Mutating a minibinder against a SnoaL-like protein

The target was a SnoaL-like domain-containing protein from Cyanobacteriota.

Target sequence: MQSIDNYLSAWNATTSNERYSFLINCLATDVIYLDPHIPNPVQGIEEMQALIERFRTLFDHILEPEGDVDMHHNVFRLQWRLQRSNGEILSHGLMIGDLSATGMIERIIHFVDSAP

Starting binder sequence: DEEDEEFLEFFKLELFYFLFMMPRSAMSEEEIIEFLEKEKEETENKIRKKGLEIVIAFARGEDLKDVNINLTEKQQEKAKKILEEVKYIYFKR

A model of the two together, with the target as the first chain:
Amino acid sequence: MQSIDNYLSAWNATTSNERYSFLINCLATDVIYLDPHIPNPVQGIEEMQALIERFRTLFDHILEPEGDVDMHHNVFRLQWRLQRSNGEILSHGLMIGDLSATGMIERIIHFVDSAP
Amino acid sequence: DEEDEEFLEFFKLELFYFLFMMPRSAMSEEEIIEFLEKEKEETENKIRKKGLEIVIAFARGEDLKDVNINLTEKQQEKAKKILEEVKYIYFKR
């Protein structure tokens, strides 16, 4: 839960230093990120920082949870939405992740719903 | 106006994926372009297809005005501004 909150904050951070701080407090050093539109897995905290920085270069949308985290056996799922500053929702999706024994995210998988 | 915003959303998504792939991919520039060409041919979404055509042209170093696609003046102006900013941030060395 704390790591998931930090993860969302990393996506929404407005400075590189804040983002990095959030990421090191929620991601395992060897984290793996999977996305249907990225052919190779994203590996490690620095690649995650670059991914999010590139997204934030082009978009000012914020990542918001939709509902509560559902968790068992250190695996979580959470529905999310991407939302413009004016409140318009652009897309929905699902994230699934694995937590380490210390609560750090070791793998995170995004599924993105199609735009209508 | 809503069409212009939808175009910009799809264009920016395709540009984001390209920008992320370029510096870290095991794929060469030519292989990335070939991947994007395949995505363009496979999509039935005409707006996404427009965005991909622009990103492919950008990856090849082509001028936006030389791309044979139908863009409104507003779409062309906004796309050009975004591409110039991206060049400054990521390709100016």
């Amino acid at each position: 839960m704390q790591s998931i909150d930090n993860y969302l904050s990393a996506w929404n951070a407005t400075t590189s230093n804040e983002r990095y701080s959030f990421l090191i407090n929620c991601l395992a050093t060897d984290v793996i990120y999977l996305d249907p539109h990225i052919p190779n897995p994203v590996q490690g905290i620095e690649e995650m920082q670059a991914l999010i920085e590139r997204f934030r270069t082009l978009f000012d949308h914020i990542l918001e949870p939709e509902g509560d985290v559902d968790m068992h056996h250190n695996v979580f799922r959470l529905q999310w939405r991407l939302q413009r500053s004016n409140g318009e929702i652009l897309s929905h999706g699902l994230m699934i992740g694995d937590l380490s024994a210390t609560g750090m995210i070791e793998r995170i998988i995004h599924f993105v719903d199609s735009a209508p | 106006d809503e069409e212009d915003e939808e175009f910009l959303e799809f264009f920016k998504l395709e540009l984001f994926y390209f920008l992320f792939m370029m510096p870290r991919s095991a794929m060469s520039e030519e292989e990335i372009i070939e991947f994007l060409e395949k995505e363009k041919e496979e999509t039935e979404n005409k707006i996404r297809k427009k965005g991909l055509e622009i990103v492919i042209a950008f990856a090849r170093g082509e001028d936006l005005k030389d791309v044979n696609i139908n863009l409104t003046e507003k779409q062309q102006e906004k796309a050009k501004k975004i591409l110039e900013e991206v060049k400054y941030i990521y390709f100016k060395r």

All the structures and binding effects described here were predicted by computer, and none was measured in an experiment.

We began with K12->M, in the binder's first helix, and the modelled interaction got weaker. The lysine had packed against the target's L58 and F59 and made a hydrogen bond to the backbone of L58. With methionine, the binder could not be placed with confidence. Methionine has a similar reach but no amino group, which suggests that a long, greasy side chain was not enough here.

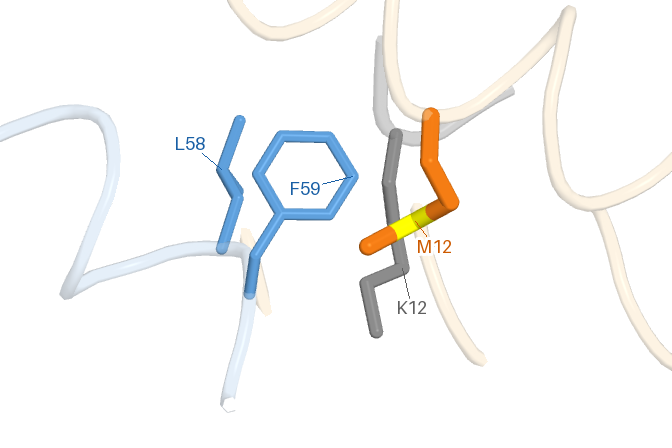
K12->M beside the target's L58 and F59, with the old side chain in gray, the new one in orange and target residues in blue. Here and below, any dashes link polar atoms that lie close in one sampled model; some don't hold up in repeat predictions, and the text doesn't count them.

Round two tried M21->W, further along the same helix. This variant ranked worse than the starting design. The binder's methionine had rested on P39, in a target loop, whereas tryptophan left the binding mode uncertain. Perhaps the rigid double ring could not settle against the proline as a flexible chain had.

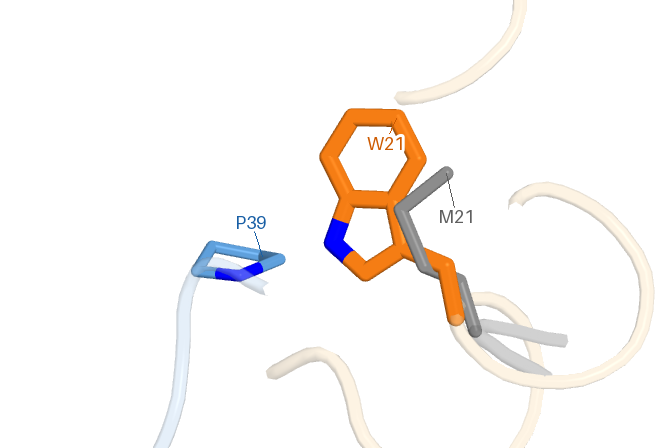
M21->W next to the target's P39.

The third round combined K12->G with F20->L, and predicted binding was greatly reduced. The binder's F20 had lain on a hydrophobic patch formed by the target's I38, V42, A50 and L51. Leucine offered that patch less surface, while glycine removed the side chain at position 12 and tends to loosen helices. No reliable complex emerged, and either mutation could have been responsible.

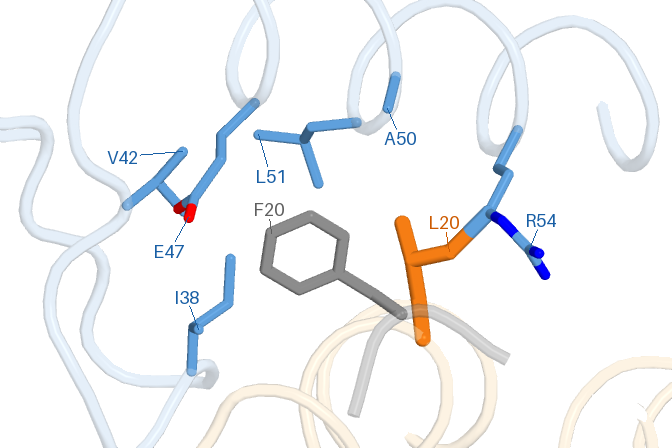
F20->L among the target's I38, V42, E47, A50, L51 and R54.

Next came K12->E alone, which scored far below the starting design and gave no trustworthy pose. Lysine can donate a hydrogen bond to a backbone carbonyl such as that of the target's L58, but a charged glutamate cannot. It probably also made a poor neighbor for the target's nonpolar L58 and F59 side chains.

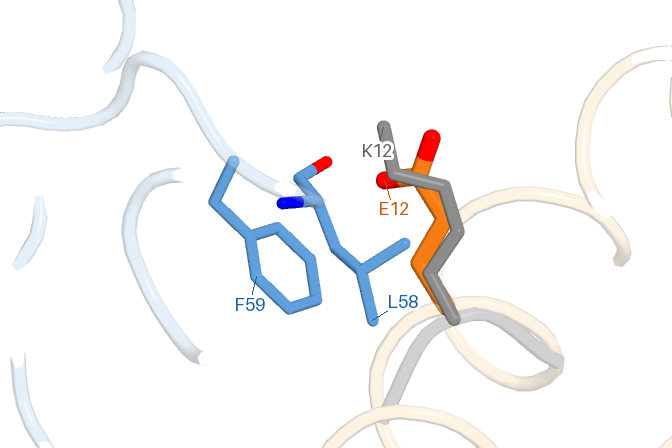
K12->E near the target's L58 and F59, with the variant laid onto the earlier design's pose.

In round five we had P23->A together with K65->T, and the binder was predicted to bind much more tightly. Proline 23, at the end of the first helix, had only grazed the target's R54, whereas alanine packed against it. The binder's R24 gained a hydrogen bond to the backbone of the target's N40, although the binder's L19 lost its backbone hydrogen bond to R54, and its E9 came near the like-charged target residue E88.

Alanine suits a helix better than proline and may have let this end sit more snugly. Position 65, in a loop, made no lasting contact before or after. That made position 23 the likelier cause, but the two were never tested separately. Both mutations were carried forward in the new running best.

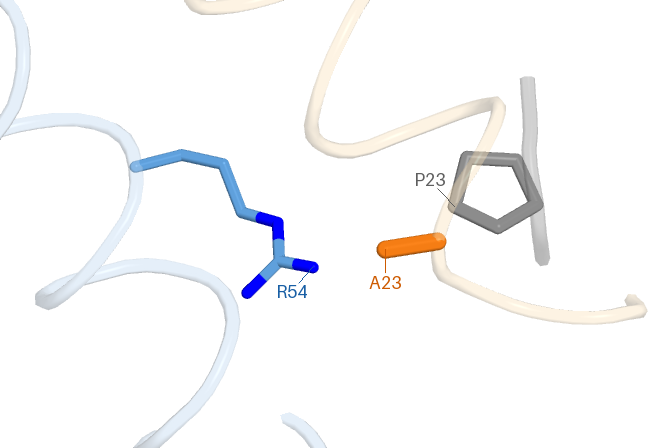
P23->A beside the target's R54.

Round six brought L64->T, and predicted binding was essentially unchanged. Neither leucine nor threonine at this binder loop position held on to the target. Elsewhere, the binder's Y17 lost a hydrogen bond to the target's H37, and the binder's E5 approached the target's E88, with little apparent cost. The mutation was not kept.

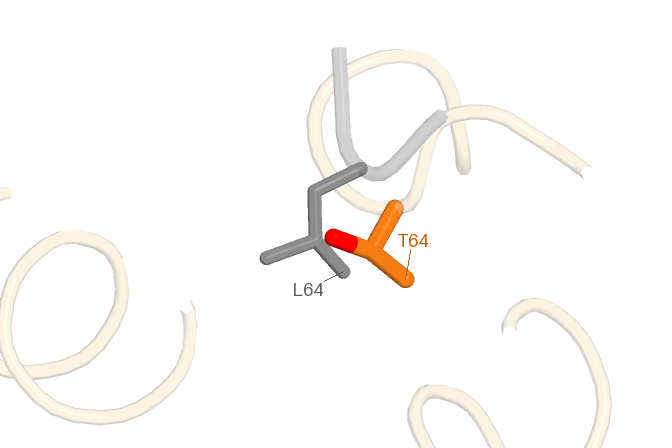
L64->T, with no target residue close enough to be drawn.

Then K12->D was paired with L15->P. The pair ranked far worse than the running best. Both original binder residues had packed on the target's L58, and after the change there was no dependable pose to inspect. Aspartate is short and lacks lysine's donor group, and proline in mid-helix disrupts the backbone's hydrogen bonding, so each offered a plausible explanation.

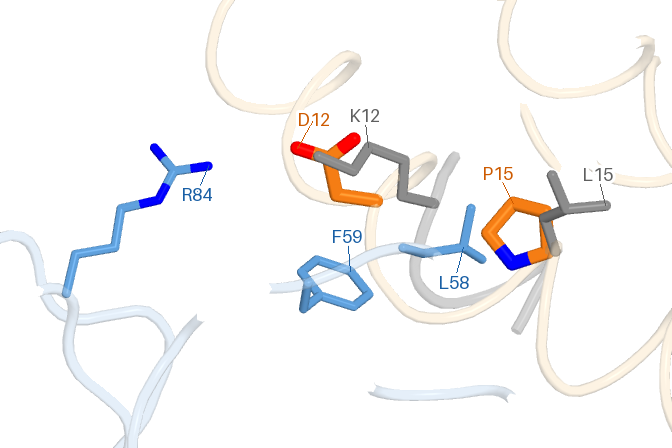
K12->D and L15->P near the target's L58, F59 and R84, with the variant laid onto the earlier design's pose.

The eighth round made two aromatic exchanges, F10->Y and Y90->F, and scored about level with the running best. Binder position 10 went from no stable contact to brushing the target's A115. In the binder's fourth helix, Y90 had packed on the target's R54 and T57 and hydrogen-bonded to T57. Phenylalanine kept the packing and gave up the bond. This hinted that the ring mattered more than the hydroxyl, although a new hydrogen bond from the binder's Y17 to the target's D35 could have offset a loss. Neither mutation was carried forward.

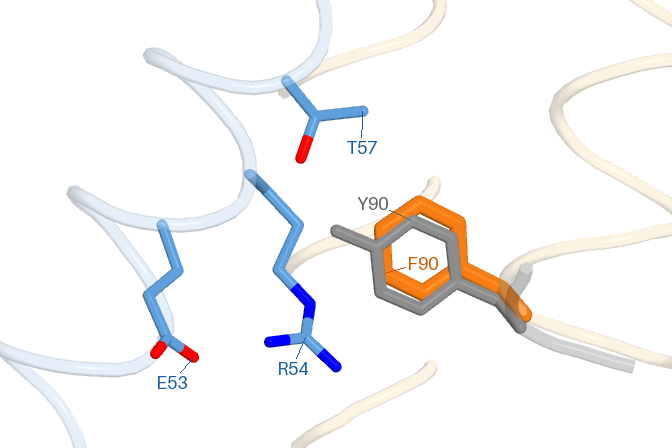
Y90->F alongside the target's E53, R54 and T57.

With K12->E and L15->K in round nine, the modelled interaction got much weaker, and the binder's position became uncertain. In the running best, K12 sat close to the target's positively charged R84, so an acid might have looked attractive there. But glutamate had already fared badly alone, and a lysine at position 15, replacing a leucine that packed on the target's L58, did not rescue it.

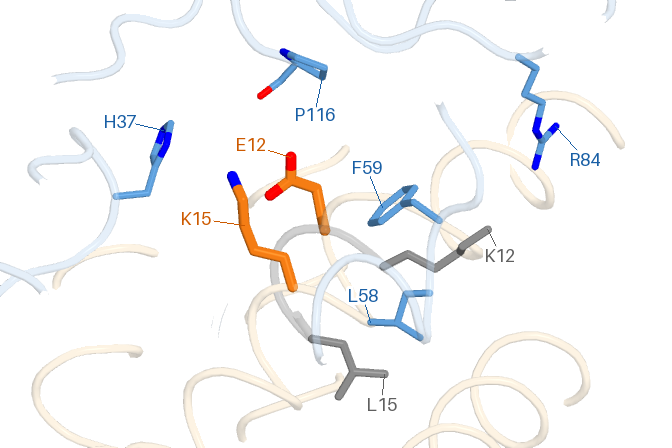
K12->E and L15->K with the target's H37, L58, F59, R84 and P116, the variant laid onto the earlier design's pose.

Round ten tested M21->V, which scored far below the running best. Valine still touched the target's P39, but the interface shifted around it. The binder's L15, L19 and R24 lost their packing on the target's L58, R54 and E47, respectively, despite new contacts elsewhere, including with the target's H37. Valine is short, branched near the backbone and less comfortable in a helix. Taken with the tryptophan result, this suggested that the position preferred methionine's slender, adaptable shape.

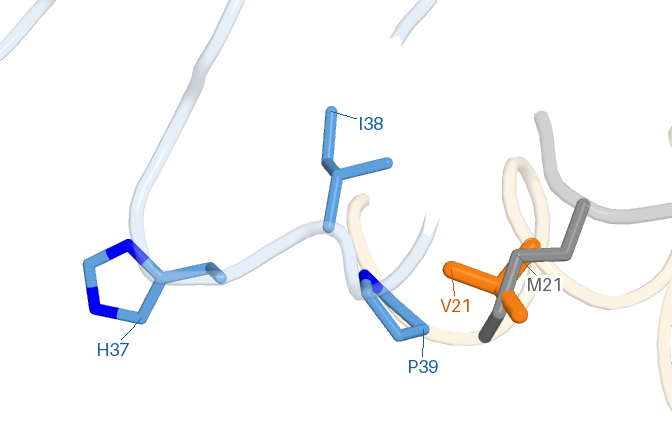
M21->V beside the target's H37, I38 and P39.

The following variant carried E9->D and F20->W, and it was predicted to bind more weakly. Locally, both mutations looked reasonable. Aspartate traded glutamate's closeness to the target's E88 for a salt bridge with the target's R84, while tryptophan covered the same hydrophobic patch as phenylalanine and also reached the target's R54. However, the binder's L19 and A23 came off R54, and its R24 moved near that like charge. The larger ring may have displaced its neighbors, though its effect could not be separated from the aspartate's.

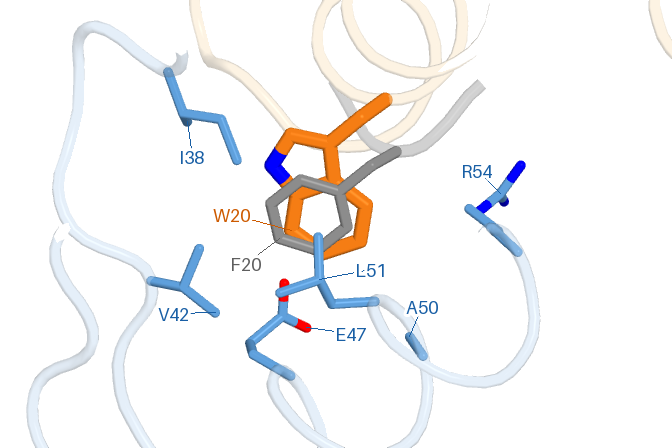
F20->W among the target's I38, V42, E47, A50, L51 and R54.

In round twelve, Y17->K greatly reduced predicted binding. The binder's tyrosine had packed against H37 and I38 in a target loop and hydrogen-bonded to H37. With lysine, no convincing arrangement of the two proteins was found. Lysine can donate hydrogen bonds too, so the broad aromatic face was probably what was missed.

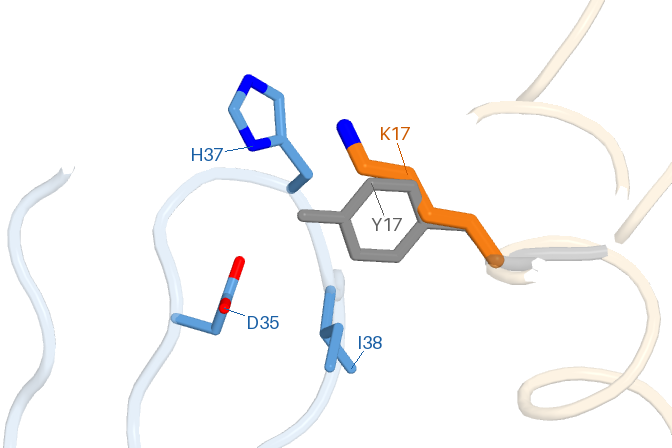
Y17->K near the target's D35, H37 and I38, with the variant laid onto the earlier design's pose.

Round thirteen introduced F20->E, and it ranked far worse than the running best. Glutamate formed a salt bridge with the target's R54 and still touched I38 and L51, but it no longer covered V42 or A50. The binder's L19 and A23 also lost their packing on R54. The salt bridge apparently could not pay for putting a charge on a hydrophobic patch and leaving part of it bare.

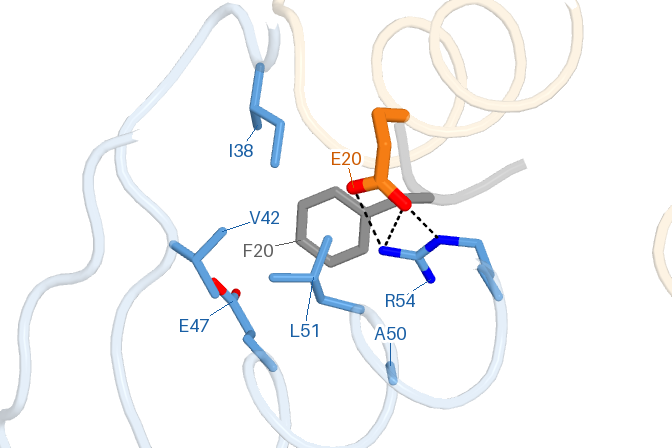
F20->E facing the target's I38, V42, E47, A50, L51 and R54.

After that came Y90->L, and the modelled interaction got much weaker. Where the binder's tyrosine had lain against the target's R54 and T57, leucine kept no consistent contact at all. Phenylalanine had preserved that packing in round eight, so the position seemed to need the reach and flat face of a ring, beyond simple hydrophobicity.

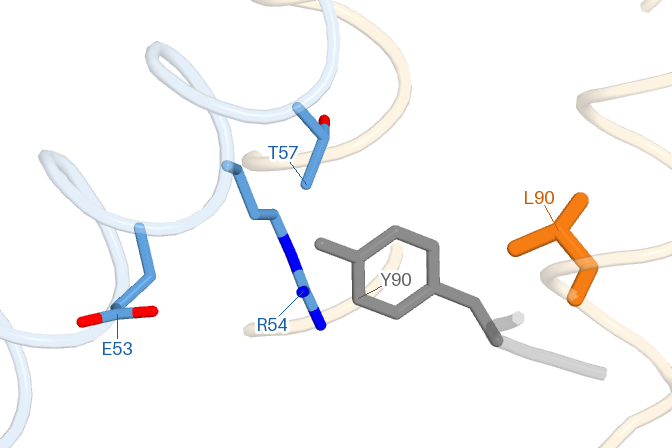
Y90->L near the target's E53, R54 and T57.

In round fifteen, F20->Q was predicted to bind far more weakly than the running best. Glutamine hydrogen-bonded to the target's R54 and touched I38 and L51 but, like glutamate, left V42 and A50 uncovered. The binder's L13 and L19 also slipped off the target's F59 and R54, respectively. Since a neutral side chain also did so poorly, charge was unlikely to be the whole problem, and the lost nonpolar packing looked like the common cause.

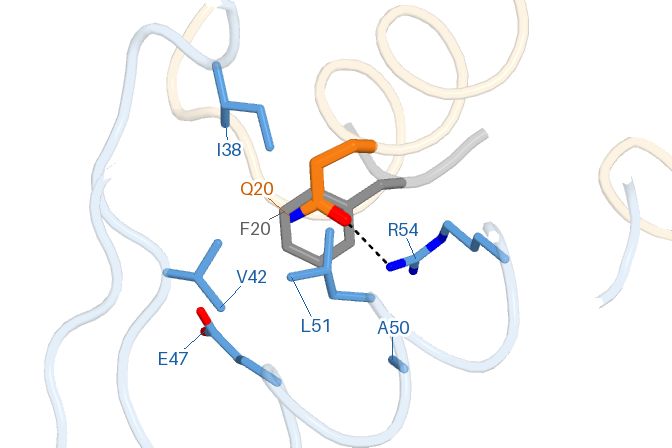
F20->Q facing the target's I38, V42, E47, A50, L51 and R54.

Round sixteen joined L19->E to A23->I, and the result scored far below the running best. The binder's leucine and alanine had both packed on the target's R54, and the variant had no well-defined pose. Glutamate might have paired with that arginine, but it removed a hydrophobic contact, and isoleucine may have crowded a spot that suited alanine. We could not tell which mattered more.

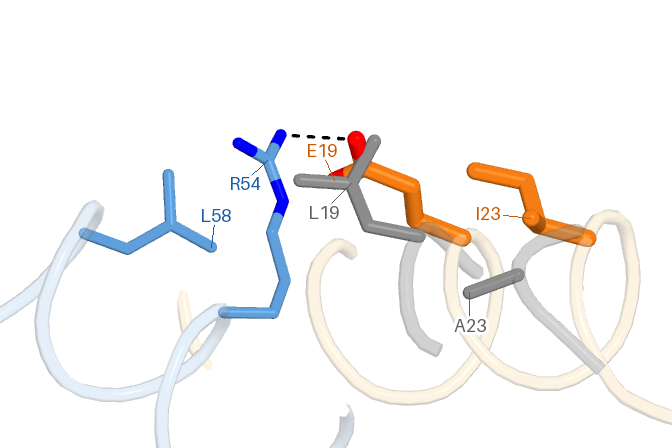
L19->E and A23->I beside the target's R54 and L58.

Round seventeen tried L13->M, and predicted binding was improved. Like the leucine before it, methionine in the binder's first helix packed on the target's F59. The differences lay further along, where the binder's Y17 switched its hydrogen bond from the target's H37 to D35 and packed on D35, while the binder's F20 added contact with the target's E47. The more flexible side chain may have let the helix settle slightly differently, but the contacts at position 13 did not themselves explain the gain. This variant became the running best.

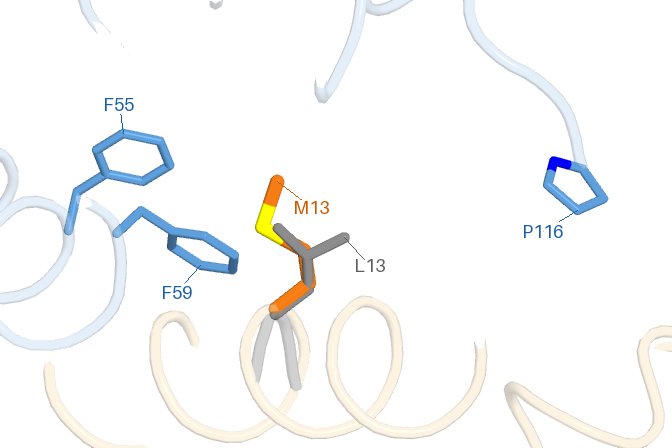
L13->M with the target's F55, F59 and P116.

That design was the best overall. It carried L13->M, P23->A and K65->T, ranked far better than the start, and had a confidently predicted interface.

Final binder sequence: DEEDEEFLEFFKMELFYFLFMMARSAMSEEEIIEFLEKEKEETENKIRKKGLEIVIAFARGEDLTDVNINLTEKQQEKAKKILEEVKYIYFKR

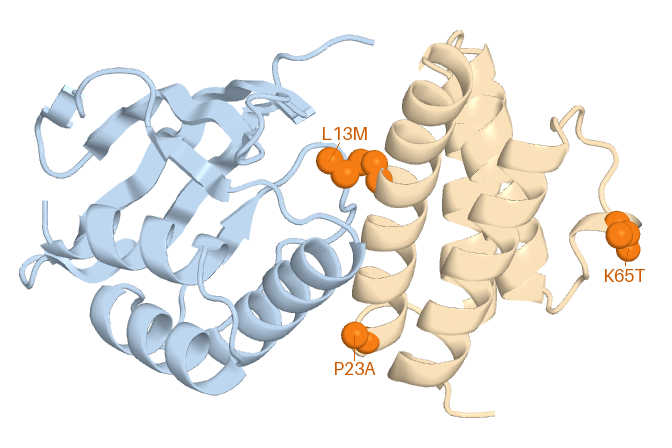
The whole final complex, with the target in pale blue, the binder in pale orange and the side chains that differ from the start as orange spheres.

So what did this target want? The predictions favored a binder helix with a largely hydrophobic face. The binder's F20 covered the target's I38, V42, A50 and L51, and F16, which was never varied, lay on L51, R54 and F55. Around the target's L58 and F59, they favored lysine at binder position 12 for packing and a backbone hydrogen bond, with methionine at 13 and leucine at 15. Along the target loop from D35 to P39, they favored tyrosine at 17 and flexible methionine at 21. The target's R54 was best met by leucine at 19, a small alanine at 23 and an aromatic ring at 90, while the binder's R24 supplied a salt bridge to the target's E47.

The predictions argued against polar residues at binder position 20, acids at 12, bulky or branched replacements at 21, and giving up the rings at 17 and 90. Above all, they favored keeping a well-fitted nonpolar contact over trading it for a new salt bridge or hydrogen bond.